User: A phenylalanine on one of the target's strands catches my eye, sitting at a site built from strands, helices and loops. The target is a DUF4258 domain-containing protein from Alphaproteobacteria, and the starting design is a 73-residue helical minibinder.

Target: MAMPFSLHLPARPIILIGVMTEKPEQKPKVISFGRSARECAEVIRSLAKESRNVFFSEHACERMEERGIMDTEALGVLRLGHIEGEPRQGEEPGEIVVKMVFAKKRERAIGVVTVILKGREKLLVSTVEWEDER

Starting design: MTEEQRKYAEKMVEVASGNVEVQILIKLLMKLIEKGDREKVKRFVLLNLKYMDLEKFTEEELEAVKRFIEAFA

Modelled complex:
Amino acid sequence: MAMPFSLHLPARPIILIGVMTEKPEQKPKVISFGRSARECAEVIRSLAKESRNVFFSEHACERMEERGIMDTEALGVLRLGHIEGEPRQGEEPGEIVVKMVFAKKRERAIGVVTVILKGREKLLVSTVEWEDER
Amino acid sequence: MTEEQRKYAEKMVEVASGNVEVQILIKLLMKLIEKGDREKVKRFVLLNLKYMDLEKFTEEELEAVKRFIEAFA
């Protein structure tokens, strides 16, 4: 089994993220609230570029079937969408729950609630909905 | 979920110890199987397998996933 081995650039700024959040804060609220949300949305968009990083919960599968929303549409929301609301703690330590919303011109908006799993390598879509049916 | 099915699922998690995608799939499946709806299990598995990078799976991992799906399909 031969895998391509790419070695030529340093440089994903994982270090940058770590450096920027250098200090745990006892304060319960994030001072730069919108910045944290923006960072989560960027993580989601980046991971969703590779469909193999995206998993769907049974609940999400059920909702997509009930509402006639395709898996490709849900992926599109993760890739092109914008965060709605605030990131929140998931069920397990290290999980971050984020809602992404997207609509093409003159089409219904779709909301996708997804979990950034611990390790930040995979996404789990927890539910999908038409925004006009909320 | 029968005791035999649970033992088989635990064995598959052990087989897939080096494959995060298989581990996630099996963990999600174990939660779903407790609800007992075979059609939901089938649809769930088919959707998630559509996007997995199966070329990275060992033959043992592929066989484990296939046998697990067949037990519930």
């Amino acid at each position: 089994m031969a895998m391509p081995f790419s070695l030529h650039l340093p440089a994903r700024p994982i270090i940058l993220i770590g450096v920027m959040t250098e200090k745990p804060e006892q304060k319960p609220k994030v001072i730069s609230f919108g910045r944290s949300a923006r960072e989560c949305a960027e993580v989601i968009r980046s991971l969703a570029k590779e469909s193999r990083n995206v998993f769907f919960s049974e609940h999400a599968c059920e909702r997509m079937e009930e509402r006639g929303i395709m898996d490709t549409e849900a992926l599109g929301v993760l890739r092109l969408g914008h965060i709605e609301g605030e990131p929140r703690q998931g069920e397990e330590p290290g999980e971050i729950v984020v809602k992404m919303v997207f609509a093409k011109k003159r089409e219904r908006a779709i909301g996708v609630v997804t979990v950034i799993l611990k390790g930040r390598e995979k996404l789990l879509v927890s539910t999908v909905e038409w925004e006009d049916e909320r | 979920m029968t005791e035999e099915q649970r033992k088989y699922a635990e064995k598959m998690v052990e087989v897939a110890s080096g494959n995060v995608e298989v581990q996630i799939l099996i963990k999600l499946l174990m939660k779903l199987i407790e609800k007992g709806d075979r059609e939901k299990v089938k649809r769930f598995v088919l959707l998630n397998l559509k996007y997995m990078d199966l070329e990275k799976f060992t033959e043992e991992e592929l066989e484990a996933v296939k046998r697990f799906i067949e037990a519930f399909a």

How do they meet?

Reply: That phenylalanine is the target's F55, which meets the binder's second helix. The third helix lies along target F56 and a stretch rich in acidic residues. All structures and binding effects here come from a predictive model, with no laboratory measurement behind them. Each variant is compared with its parent, the best design up to that point.

User: What happens with K40Y and Y51R together, in the binder's third helix?

Reply: The predicted effect is strongly negative. In the parent, K40 forms a salt bridge with target E62, while Y51 rests against target S51, F56, D71 and L75 and hydrogen-bonds to D71. The variant has no reliable placement on the target, and the blame cannot be divided between the mutations.

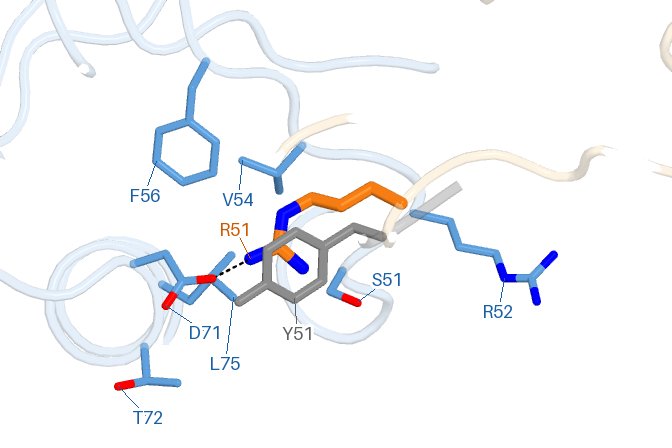
Binder Y51R beside target F56, D71 and L75, with the old side chain gray, the new one orange and target residues blue. Dashes in these pictures mark polar contacts in a single prediction; only those that persist from model to model count as bonds in the text.

User: And K40E alone?

Reply: It is predicted to weaken binding, and the model cannot settle on a pose. An acid replaces the lysine that paired with target E62, so attraction probably turns into repulsion.

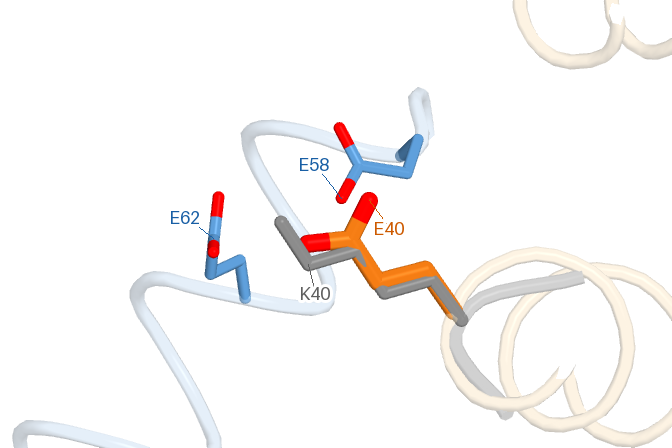
Binder K40E near target E58 and E62, overlaid on the parent's pose.

User: What about L28Q, in the second helix?

Reply: This variant is less likely to bind, by the model. The leucine lies against target F55 and L124, a greasy patch that presumably suits a polar amide poorly. With glutamine, the binder's position is uncertain.

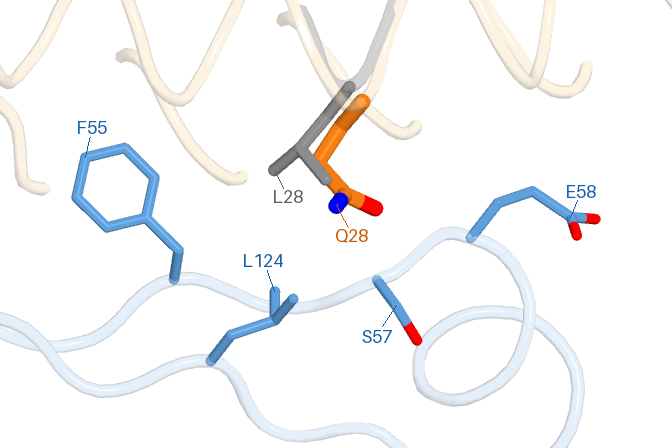
Binder L28Q near target F55 and L124, overlaid on the parent's pose.

User: Suppose V22L in the second helix is combined with F44I in the third.

Reply: The pair comes out far ahead in the prediction and becomes the parent. Position 22 makes no lasting target contact either way. F44 touched target S57 and E58, whereas I44 touches E58 and C61. The binder shifts, bringing its V20 against target K122. A smaller, branched side chain may seat the helix better, but neither mutation can take the credit alone.

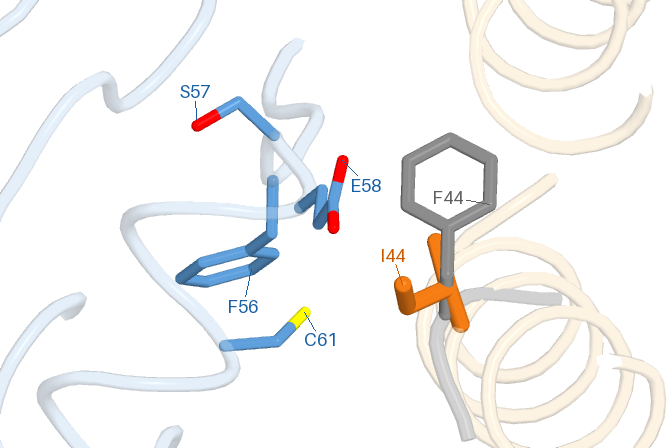
Binder F44I beside target F56, S57, E58 and C61.

User: How does V65I fare, in the fourth helix?

Reply: It is predicted to bind more tightly and is carried forward. Neither valine nor isoleucine steadily touches the target, although binder L28 gains contact with target S57. The extra carbon might adjust packing within the binder, but the contacts offer no direct explanation.

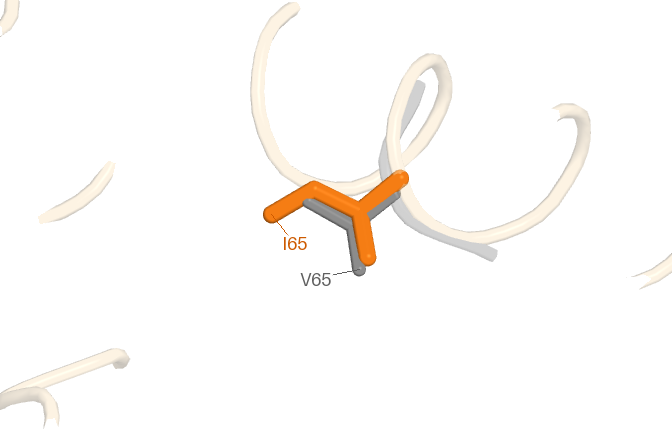
Binder V65I, with no target residue near enough to draw.

User: What does Y51G do?

Reply: It is predicted to weaken binding greatly. Glycine makes backbone hydrogen bonds with target S51 and R52, but gives up the ring's packing against F56 and L75 and the hydrogen bond to D71. Elsewhere, binder K27 loses a salt bridge with target E92, and binder L28 leaves S57. Backbone bonds apparently cannot replace a side chain that both fills space and offers a polar tip.

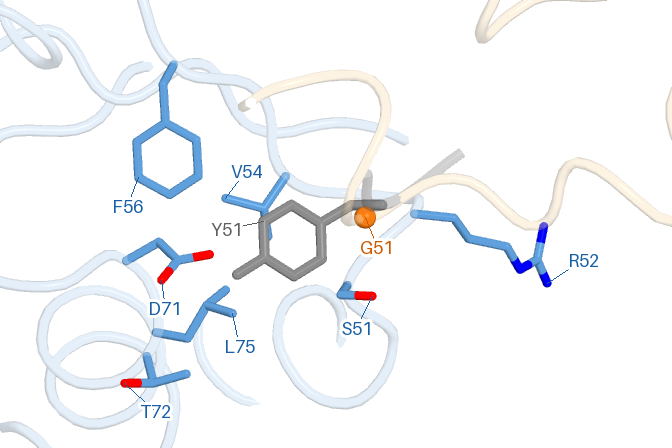
Binder Y51G among target S51, R52, F56, D71 and L75.

User: And R43Q, in the third helix?

Reply: The variant falls far behind in the prediction. Arginine forms a salt bridge with target E65, which the neutral, shorter glutamine only grazes. Binder K40 also loses the salt bridge it has with target E58 in the parent. Losing charge pairing along this acidic helix is the likely cause.

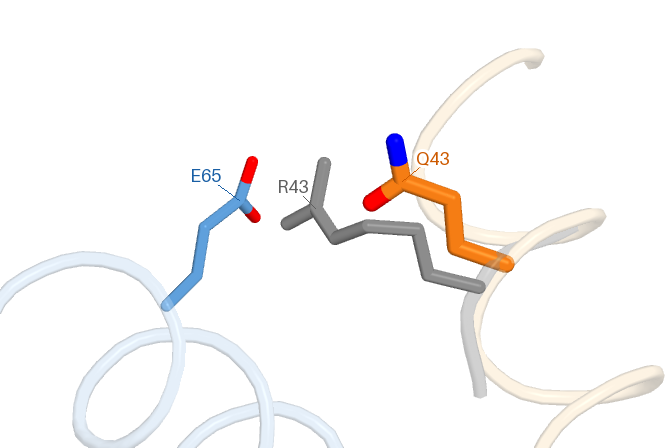
Binder R43Q near target E65, with the parent overlaid on the new pose.

User: What about M52F, in the loop after that helix?

Reply: The predicted effect is negative. Both side chains lie against target F55, so the contacts do not explain the drop. A rigid ring may fit there less comfortably than flexible methionine.

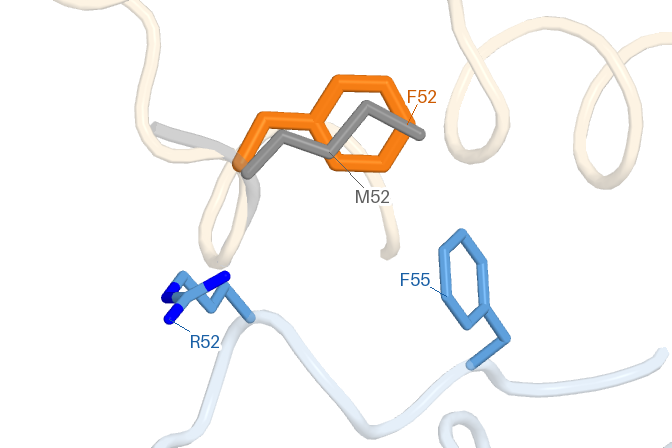
Binder M52F beside target R52 and F55.

User: How about R43Y?

Reply: By the model, it is much less likely to bind. The salt bridge with target E65 disappears, and tyrosine finds no stable partner. As with glutamine, the missing positive charge seems to be the problem.

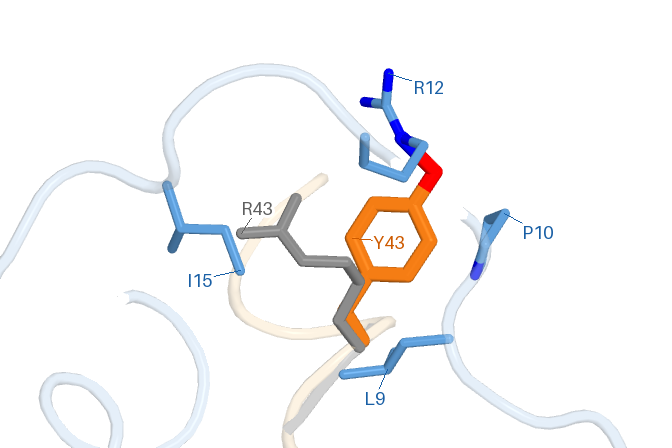
Binder R43Y with target L9, P10, R12 and I15, and the parent overlaid on the new pose.

User: What if N48, in the third helix, is lengthened by N48Q?

Reply: That variant is predicted to bind more weakly. Asparagine hydrogen-bonds to the backbone of target F56. Glutamine keeps that bond, reaches the backbone of V54 and touches F55. However, binder I24, L28 and M52 lose contact with target L117, S57 and F55, respectively. The longer amide may make its new bond at the expense of the surrounding packing.

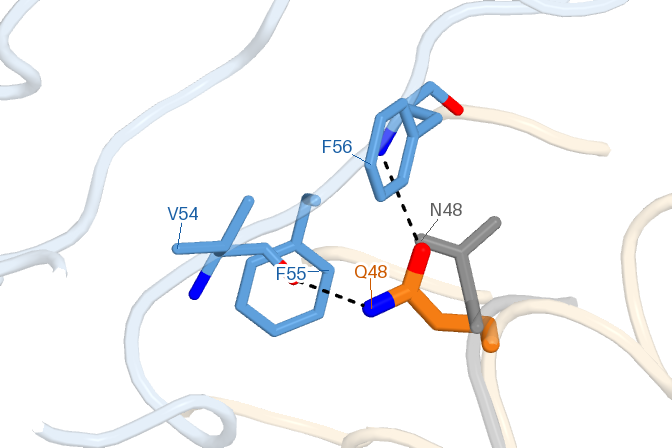
Binder N48Q beside target V54, F55 and F56, with the parent overlaid on the new pose.

User: What does A9Y do in the first helix?

Reply: It is predicted to strengthen binding, and it joins the parent. Alanine has no consistent target contact, while tyrosine reaches P13 in a target loop. The pose shifts and binder K40 stops packing against target E58. Aromatic rings sit well against proline, so this added surface plausibly accounts for the gain.

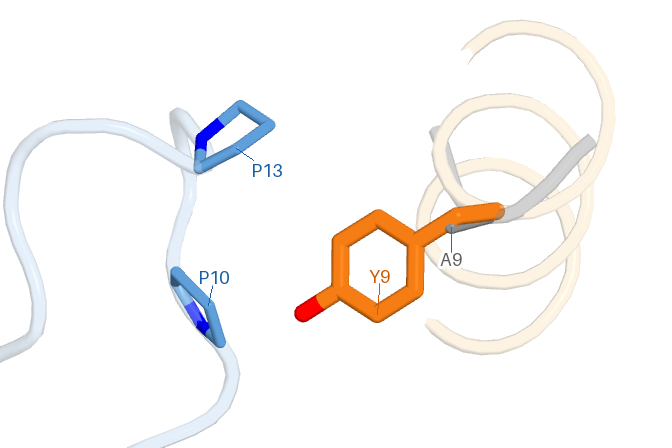
Binder A9Y near target P10 and P13, with the parent overlaid on the new pose.

User: Take L32Q in the second helix together with I44F.

Reply: The predicted effect is negative, and large. Position 32 touches target E58 before and after, while the restored phenylalanine spreads from E58 onto S57 and C61. As the binder moves, its K31 gains a salt bridge with target E91, but K40 loses its bridge with E58, and Y51 its backbone bond with target R52. This fits a preference for isoleucine at 44, though L32Q could equally be responsible.

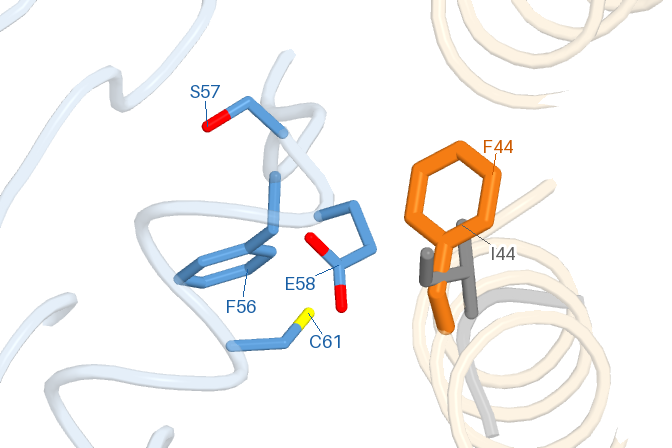
Binder I44F beside target F56, S57, E58 and C61.

User: And Q23I, in the second helix?

Reply: It is predicted to bind much more weakly. Glutamine just brushes target F5, and isoleucine holds no contact. The pose changes, with binder K35 pairing with target E58 and binder D53 touching target R52. These contacts leave so large a loss unexplained.

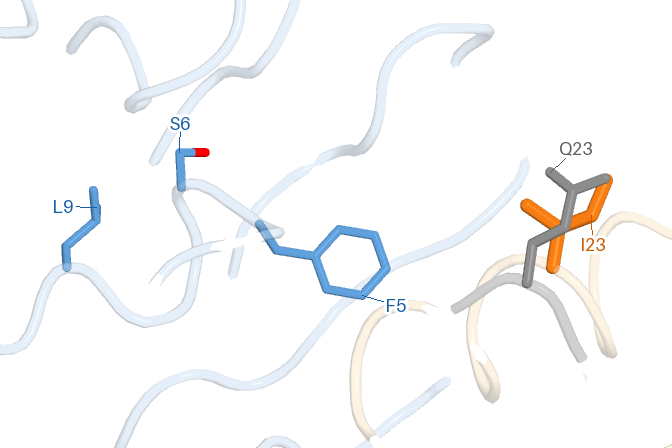
Binder Q23I near target F5, S6 and L9.

User: What about reversing a charge in the first helix with E10R?

Reply: The variant comes out far behind in the prediction. Neither side chain keeps in touch with the target, yet the binder shifts. The reversal might disturb the binder's own charge pairing, but that is a guess.

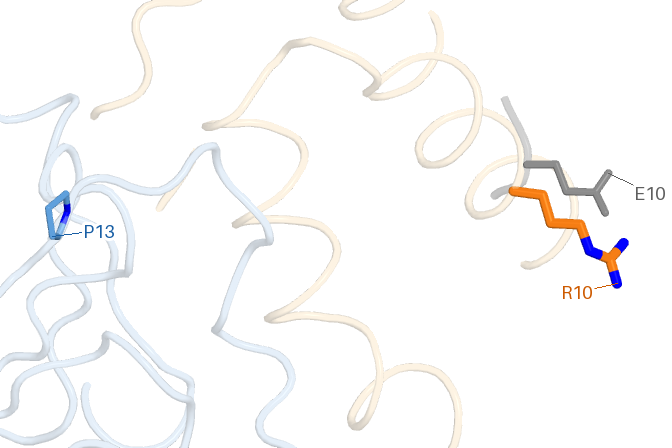
Binder E10R near target P13.

User: And R6Q, in the same helix?

Reply: The predicted effect is neutral, so the parent stays. The pose moves and binder R43 adds packing against target E65, but position 6 has no regular target contact with either residue, which may explain its tolerance.

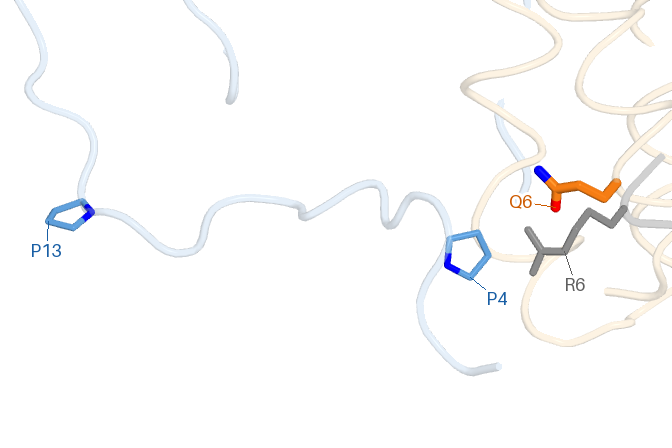
Binder R6Q near target P4 and P13.

User: How does R43K compare?

Reply: It comes out about level in the prediction and is not adopted. Despite a shift in pose, lysine preserves the salt bridge with target E65. Set beside glutamine and tyrosine, this suggests that positive charge matters more here than arginine's particular shape.

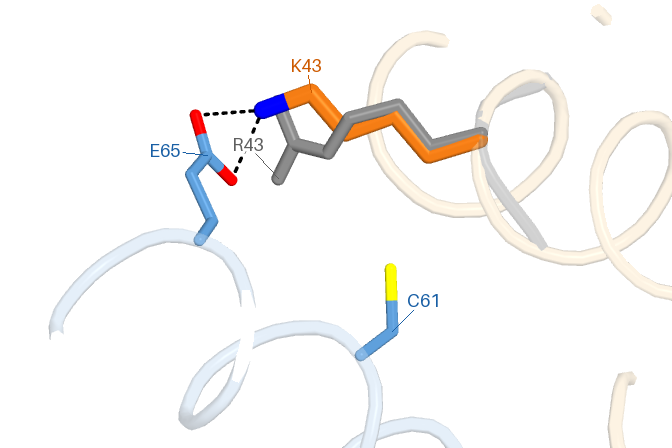
Binder R43K beside target C61 and E65.

User: What about E10D?

Reply: Predicted binding is essentially unchanged, and the parent keeps glutamate. Neither acid makes a lasting target contact. Since aspartate is tolerated and arginine is not, charge may matter here indirectly.

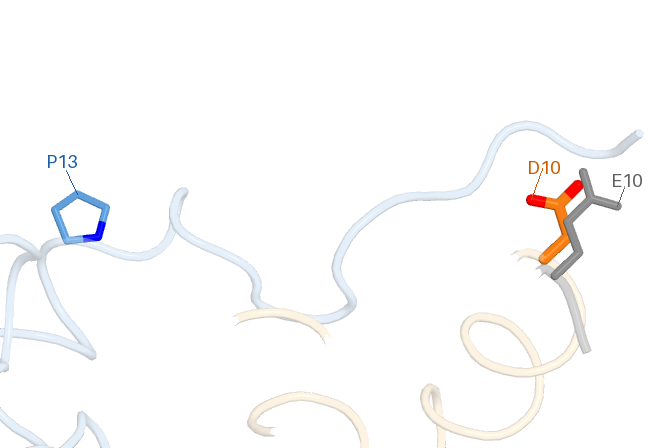
Binder E10D near target P13.

User: And L47A, in the third helix?

Reply: It is about as likely to bind, by the model, so the parent stands. Leucine lies against target F56, C61 and D71, while alanine only skims C61. That packing seems to contribute little, a reminder that a residue can sit in the interface without being essential.

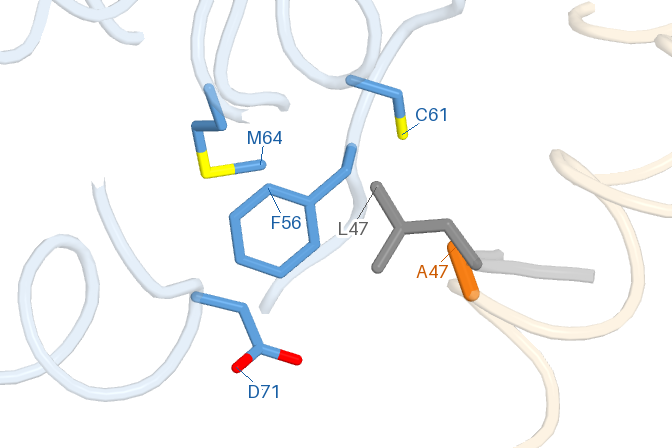
Binder L47A among target F56, C61, M64 and D71.

User: Which design is best overall?

Reply: The one carrying A9Y, V22L, F44I and V65I. It is predicted to bind much more tightly than the start, and the model is confident of its interface.

Final design: MTEEQRKYYEKMVEVASGNVELQILIKLLMKLIEKGDREKVKRIVLLNLKYMDLEKFTEEELEAIKRFIEAFA

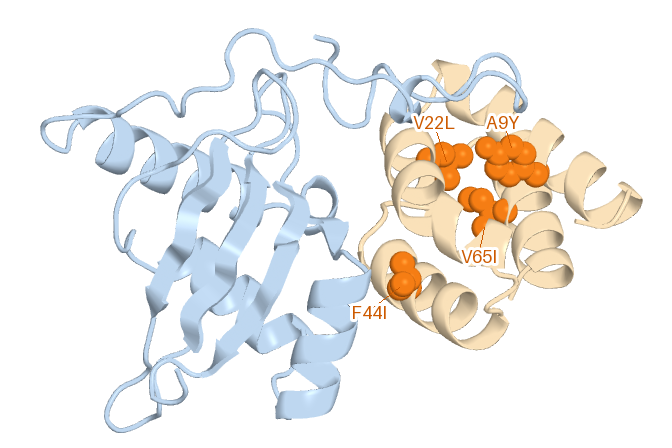
The whole final complex, with the target pale blue, the binder pale orange and side chains that differ from the start as orange spheres.

User: So what does this target want from a binder?

Reply: The predictions favor positive charges facing its acidic helix: lysine at binder position 40 for target E58 and E62, and arginine or lysine at 43 for E65. They favor tyrosine at 51, packed against target F56 and L75 and bonded to D71, and a short amide at 48 for the F56 backbone.

For nonpolar packing, they favor leucine at binder position 28 by target L124, methionine at 52 against F55, and tyrosine at 9 against P13. Isoleucine at 44 and leucine at 22 are supported only as a pair, and isoleucine at 65 appears to help from outside the interface. Positions 6 and 47 tolerate the smaller residues tried.

The predictions argue against an acid at 40, an uncharged residue at 43, glycine at 51, glutamine at 28 or 48, and phenylalanine at 52. They also disfavor arginine at 10 and isoleucine at 23, even though those positions hardly meet the target.